# Tuning a minibinder against a HEAT repeat protein

A leucine on one of the target's helices marks this site, with three aromatic side chains of the starting binder gathered around it and charged residues nearby. The target is a HEAT repeat domain-containing protein from Nitrospirota, and the binder is a 63-residue minibinder. Nothing here is measured in a lab: structures and outcomes alike are computed predictions.

Target sequence: MQDEEMKAMLIEYMGRGFLDNIIALFRQDASVYPFIADMLGDESIHVRLGTVALVEELVKDHGQELRAAVPGLIGLLKHENPTIRGDAASVLGTIRDPSAQKALTASLEDAHPGVREAAREALADIG

Starting binder: MKKEEIKEIFEELGLEYNEEYIDKYKPFFDYFGAILSKKKLIRYFRFYLEENESPEEVLKIFQ

A model of the two together, with the target as the first chain:
Amino acid sequence: MQDEEMKAMLIEYMGRGFLDNIIALFRQDASVYPFIADMLGDESIHVRLGTVALVEELVKDHGQELRAAVPGLIGLLKHENPTIRGDAASVLGTIRDPSAQKALTASLEDAHPGVREAAREALADIG
Amino acid sequence: MKKEEIKEIFEELGLEYNEEYIDKYKPFFDYFGAILSKKKLIRYFRFYLEENESPEEVLKIFQ
């Protein structure tokens, strides 16, 4: 019912190291996939790295569901924190949804060289 | 993940190699090394080191 409560729970549990439980939830419930962008945009590095690992596991057999996360991840390409912009570009490359190509092409002009490199590699992965 | 691979990661990230630290953090490298390639692991950690300026804080992420 309340998306803010679900988002807060996912972020809290990821920060506590409950990655396997979160993976199991995502394999069972397609409605939570848009929260991936919220989790990748969190201030906690624990949450962000756990979210990267979550996507790496889900792409093996839930790649279609991961497309629901793409619009929010594209939004993160404009985040003030260059680390989050770089992580978002890399995760978009992992998902390989062609709908991200235009936004990733714009990230080739990012002020941060690491973000430009991540965008270049993501575009190569999407192909 | 073998200790030599972990040593290579430390060197690439500019972290001091310490056998006691390797033993302490090996479960992290074993777990995430099974999920992320070494290249991706280095890429994400390099960003996090830039953000925090403290290698010990970055290594504590998943203890």

Each variant is made from the best design so far, the incumbent, and compared with it. Mutations are always in the binder, and target residues are labelled as such.

## 1. Y48H+I61E

Y48, on helix 3, touches target I45, L49 and T83 and hydrogen-bonds to target D87. Loop residue I61 lies against target I45 and H46. Modeling suggests that the binder retains its affinity, so the starting design stays. H48 keeps only target I45 and T83, while E61 hydrogen-bonds to the backbone of target I45 and H46, possibly offsetting the loss.

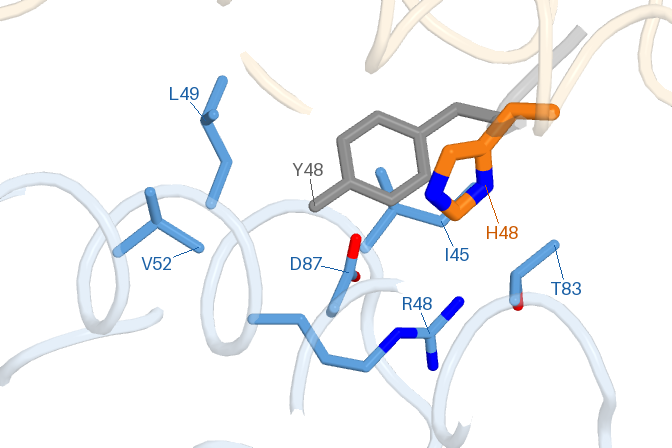
Y48H beside target I45, L49, T83 and D87, with the old side chain gray, the new one orange and target residues blue. The close-ups each come from a single predicted structure, whose polar contacts are dashed; the text follows the consensus of the predictions, so the two can differ.

## 2. R43K+Y48A

R43, on helix 3, hydrogen-bonds to target S90 and pairs with target E121, while Y48 spans target I45, L49, T83 and D87. The predicted interface is likely on a par with the incumbent's. K43 keeps the salt bridge and A48 reaches only target I45, so the tyrosine seems dispensable here despite its many contacts.

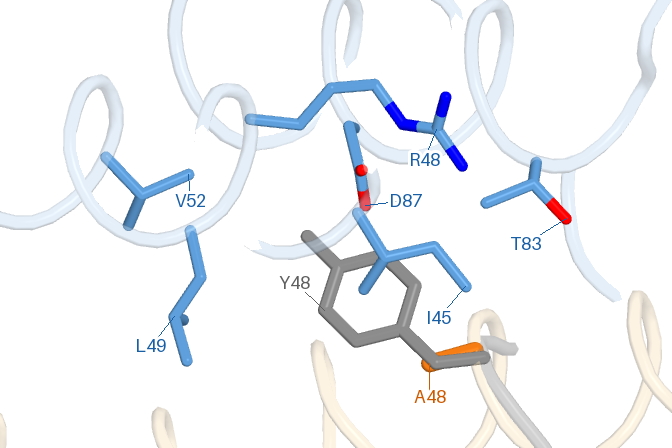
Y48A beside target I45, L49, T83 and D87.

## 3. E51K+K60F

E51, on helix 3, touches target I45, forms a salt bridge with target R48 and hydrogen-bonds to target N81. Loop residue K60 has no steady partner. This pair tends to worsen predicted binding, and no reliable bound structure emerges. A lysine facing the target's arginine could be repelled, but K60F may also contribute.

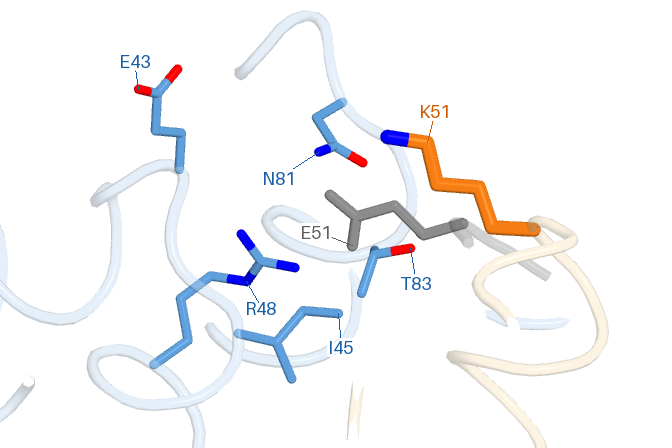
E51K near target I45, R48 and N81.

## 4. F62H

F62, in the C-terminal loop, rests on target H46 and L49. With histidine there, modeled affinity is about unchanged. H62 makes no lasting contact, which suggests that the phenylalanine's packing adds little.

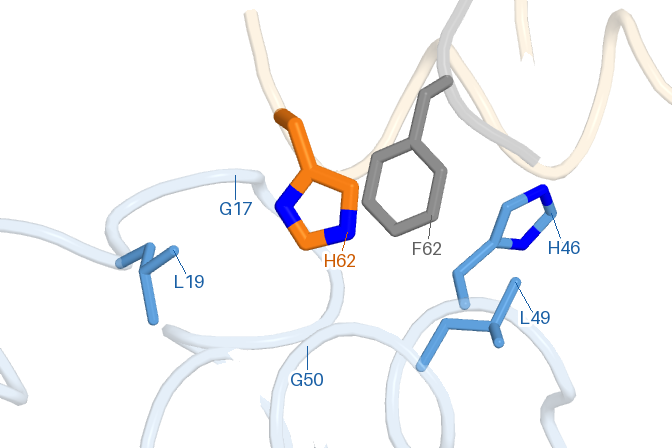
F62H near target H46 and L49, with the old binder laid onto the new pose.

## 5. I35Y

I35, on helix 2, sits against target A53 and E57. The computed interface is likely better than the incumbent's, and I35Y is carried forward. Y35 keeps both contacts, extends to target L19 and I23, and hydrogen-bonds to target D20. Binder Y31 also gains hydrogen bonds to the backbone of target G17 and L19. The longer side chain probably suits this patch because its ring covers hydrophobic surface while its hydroxyl reaches a carboxylate.

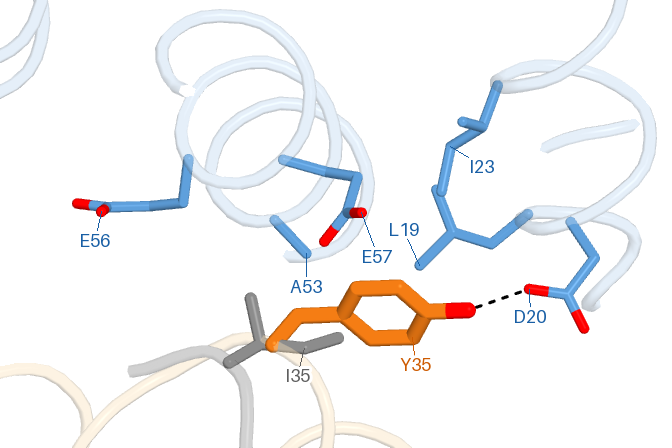
I35Y among target L19, D20, I23, A53 and E57.

## 6. E50H

E50, on helix 3, hydrogen-bonds to target H112. This mutation tends to leave predicted binding alone. H50 keeps a hydrogen bond and adds packing against the same histidine, so either polar side chain appears adequate.

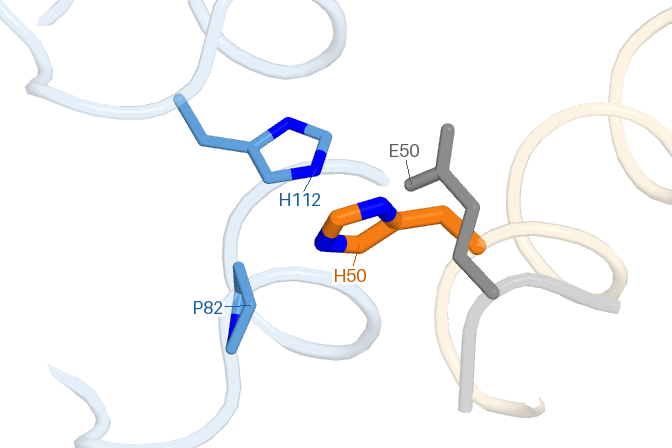
E50H beside target P82 and H112.

## 7. Y35I+F47Q

Y35 covers the patch around target L19 and D20, and F47, on helix 3, lies over target T83, G86, G114 and V115. Modeling suggests that the binder loses affinity. I35 touches only target A53, and Q47 only target T83. Undoing I35Y could explain the loss by itself, so the cost of removing the F47 ring remains uncertain.

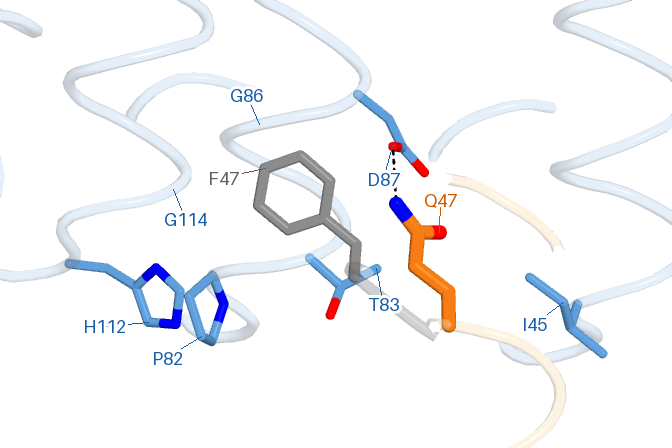
F47Q near target T83, G86, H112 and G114.

## 8. R43T

R43 forms a salt bridge with target E121. The predicted interface likely matches the incumbent's. T43 merely grazes target S90, and the bridge is gone. Such ion pairs often contribute little because water competes for both charges, which may be the case here.

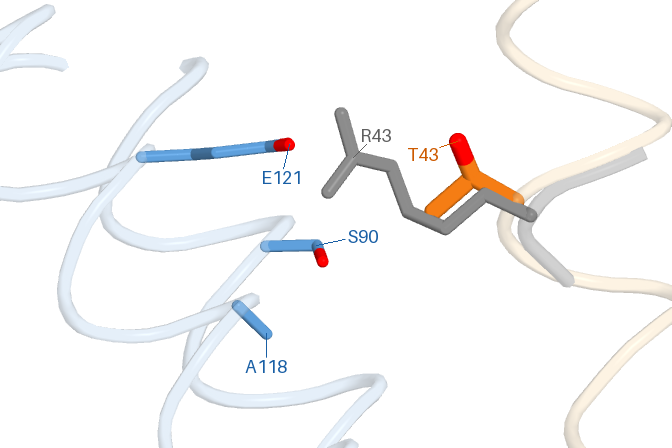
R43T near target S90, A118 and E121.

## 9. F32S+Y35E

On helix 2, F32 covers target L49, G50 and A53, while Y35 contacts target L19, D20, I23, A53 and E57. Together these mutations are predicted to worsen binding greatly, and the binder cannot be placed with confidence. Losing both rings probably strips away hydrophobic packing, and E35 may be repelled by target D20 and E57. The two effects cannot be separated.

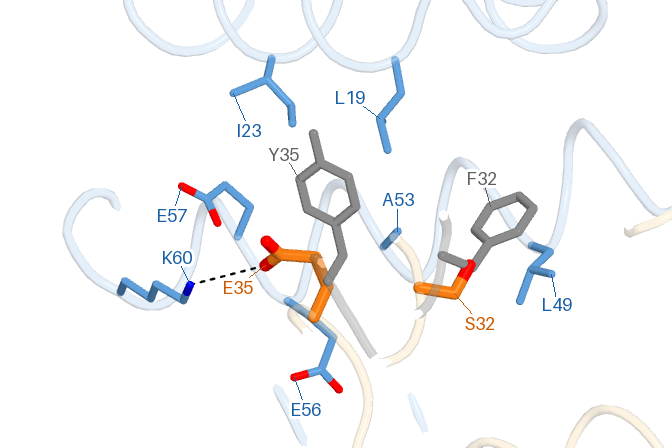
Y35E and F32S near target L19, I23, L49, A53 and E57.

## 10. K40Q

K40, on helix 3, pairs with target E56 and hydrogen-bonds to target T94. In the model, the binder keeps its affinity. Q40 lies against target E56 and hydrogen-bonds to it, so a neutral donor seems able to replace the charge.

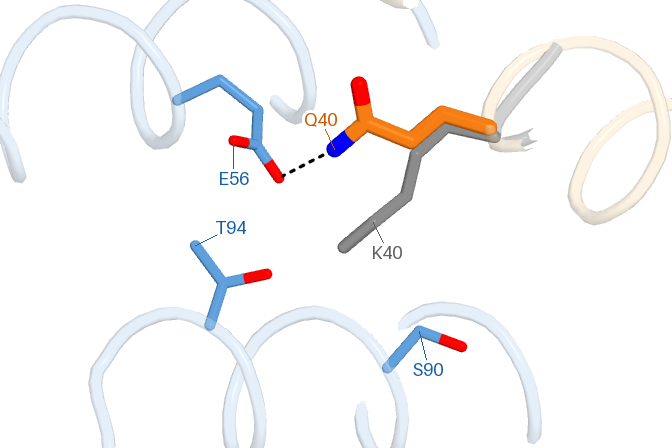
K40Q beside target E56, S90 and T94.

## 11. Y48E

Y48 touches target I45, L49 and T83 and hydrogen-bonds to target D87. The computed interface is likely equal to the incumbent's. E48 still meets target I45 and T83 and gains a salt bridge with target R48, but it sits close to the negative target D87. Attraction and repulsion may cancel, or the position may simply matter little in this design.

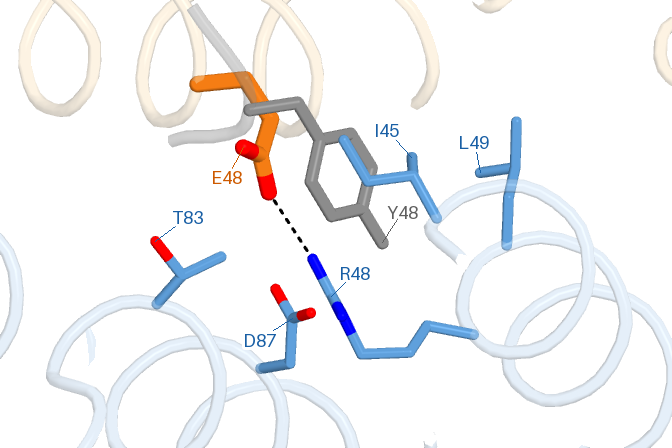
Y48E among target I45, R48, T83 and D87.

## 12. Y44G+E51A

Y44, on helix 3, nestles against target L49, V52, D87 and S90, and E51 bonds to target R48 and N81. Trimming both tends to weaken predicted binding, leaving no dependable picture of the complex. Lost packing, lost polar bonds and glycine's tendency to destabilize helices are all plausible causes.

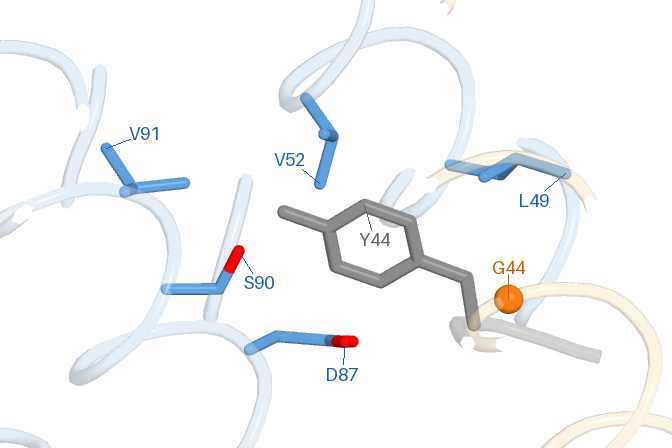
Y44G near target L49, V52, D87 and S90.

## 13. F32I

F32 lies across target L49, G50 and A53. Modeling suggests that affinity holds. Of those contacts, I32 keeps only target L49, so a smaller hydrophobic side chain appears sufficient, at least while Y35 is present.

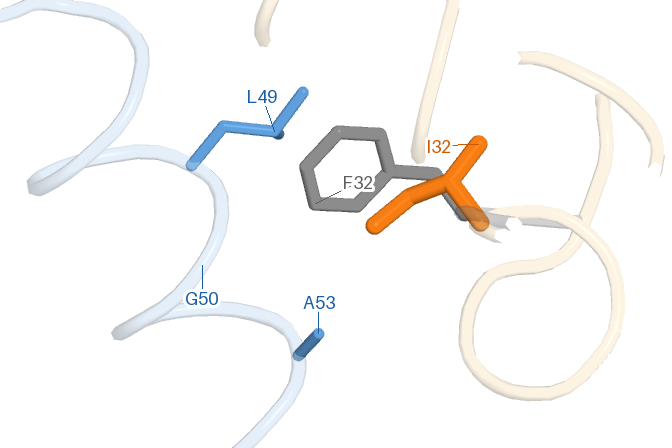
F32I beside target L49, G50 and A53.

## 14. Y31A+F45Y

Y31, on helix 2, touches target L19 and hydrogen-bonds to the backbone of target G17 and L19. F45, on helix 3, contacts target L49. The predicted interface is likely worse than the incumbent's, and the binder's placement is uncertain. Alanine cannot replace the tyrosine's hydrogen bonds, and a hydroxyl at position 45 may fit poorly beside a leucine. Either could be responsible.

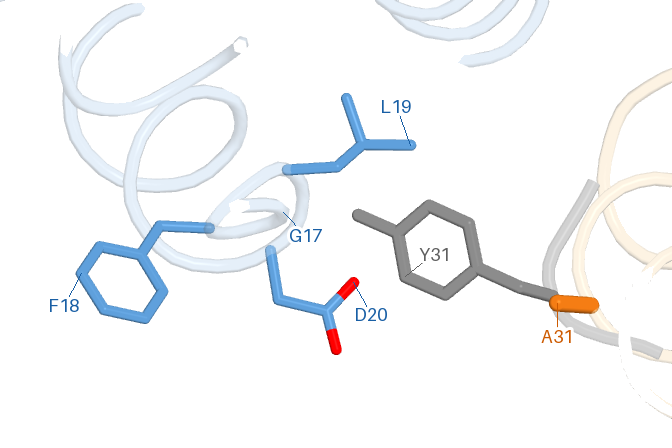
Y31A near target G17, F18, L19 and D20.

## 15. F45L+F62K

F45 touches target L49, while F62 has no steady contact in the incumbent. This pair is predicted to improve binding greatly, and both mutations are carried forward. L45 only brushes target L49, and K62 just reaches target G15 and H46. Elsewhere, binder Y31 gains packing with target H46, and binder F47 with target P82 and H112, although a few other contacts disappear. The binder may settle into a better fit, but the mutated residues' own contacts do not explain so large a gain, and neither can take sole credit.

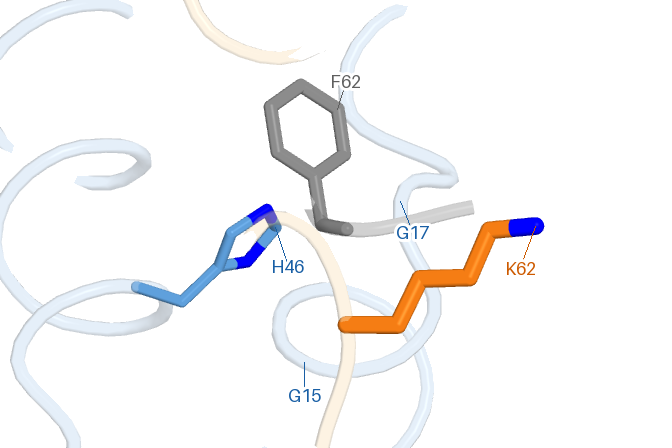
F62K near target G15, G17 and H46.

## 16. Y44F

Y44 sits against target L49, V52, D87 and S90. Modeling suggests that removing its hydroxyl costs affinity. F44 touches the same residues, so its contacts leave the loss unexplained. The hydroxyl may suit the polar surroundings of target D87 and S90, although no steady hydrogen bond is seen.

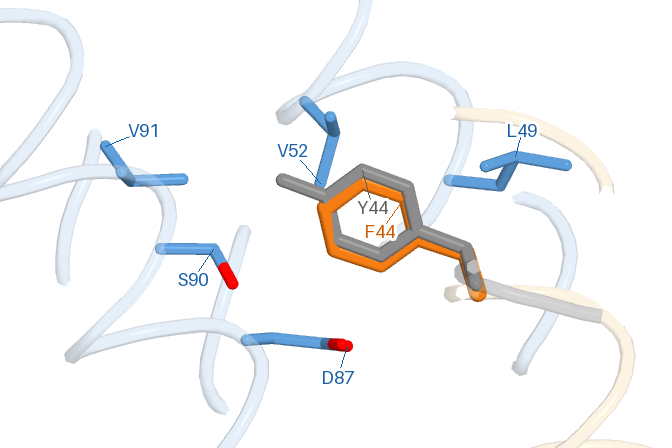
Y44F among target L49, V52, D87 and S90.

## 17. K40R+Y48H

K40 lies against target E56 in a salt bridge, and Y48 touches target I45 and T83 and hydrogen-bonds to target D87. The computed interface is likely far worse than the incumbent's. R40 keeps the bridge and adds a hydrogen bond to target S90, while H48 retains only target T83. The binder's tail also loses backbone hydrogen bonds to target G15 and H46. Earlier tolerance at position 48 casts suspicion on the bulkier arginine, but Y48 may matter more in this incumbent.

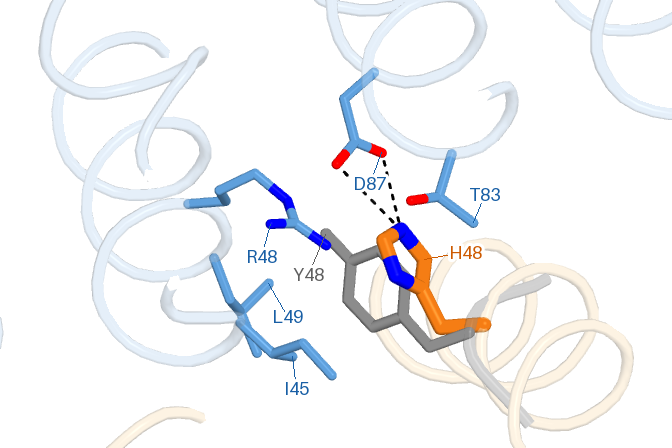
Y48H near target I45, R48, T83 and D87.

## 18. K40R+K62F

K40 pairs with target E56, and K62 lightly touches target G15 and H46. This combination tends to worsen predicted binding sharply. R40 keeps the salt bridge and hydrogen-bonds to target T94, F62 finds no steady partner, and binder I61 loses its backbone hydrogen bond to target H46. Arginine may shift the binder's seating, but K40R is never tested alone, and K62F also undoes part of an improvement.

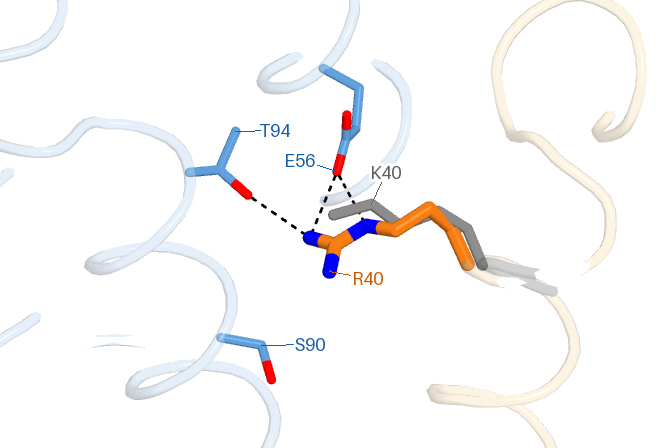
K40R beside target E56, S90 and T94.

## What this target wants from a binder

The best design is variant 15, which carries I35Y+F45L+F62K. It is predicted to bind far better than the start, with a confidently modeled interface.

Final binder: MKKEEIKEIFEELGLEYNEEYIDKYKPFFDYFGAYLSKKKLIRYLRFYLEENESPEEVLKIKQ

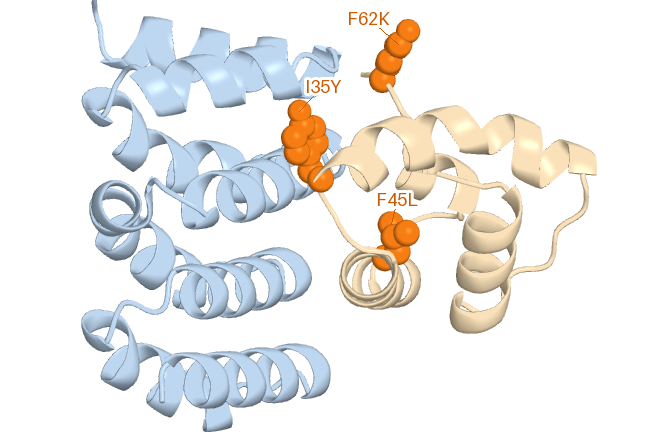
The final complex, with the target pale blue, the binder pale orange and the side chains from I35Y, F45L and F62K as orange spheres.

On helix 2, the predictions favor tyrosine at position 35, covering target L19 and I23 and bonding to target D20. This is the only gain traced to a single mutation. Beside it, Y31 holds the target's backbone, while F28, F32 and loop residue L36 surround target L49 with hydrophobic side chains. Isoleucine also serves at position 32.

On helix 3, they favor tyrosine over phenylalanine at position 44, and lysine or glutamine at position 40, facing target E56. Leucine at 45 and lysine at 62 in the tail are favored as a pair. F47 and E51, like Y31, look worth keeping, though that evidence comes only from double mutations. Positions 43, 48 and 50 accept substitutions in earlier incumbents, a freedom that may not carry over to the final design.

The predictions disfavor replacing both rings at 32 and 35 with polar side chains, as well as the combinations tried with glycine at 44, lysine at 51 or arginine at 40.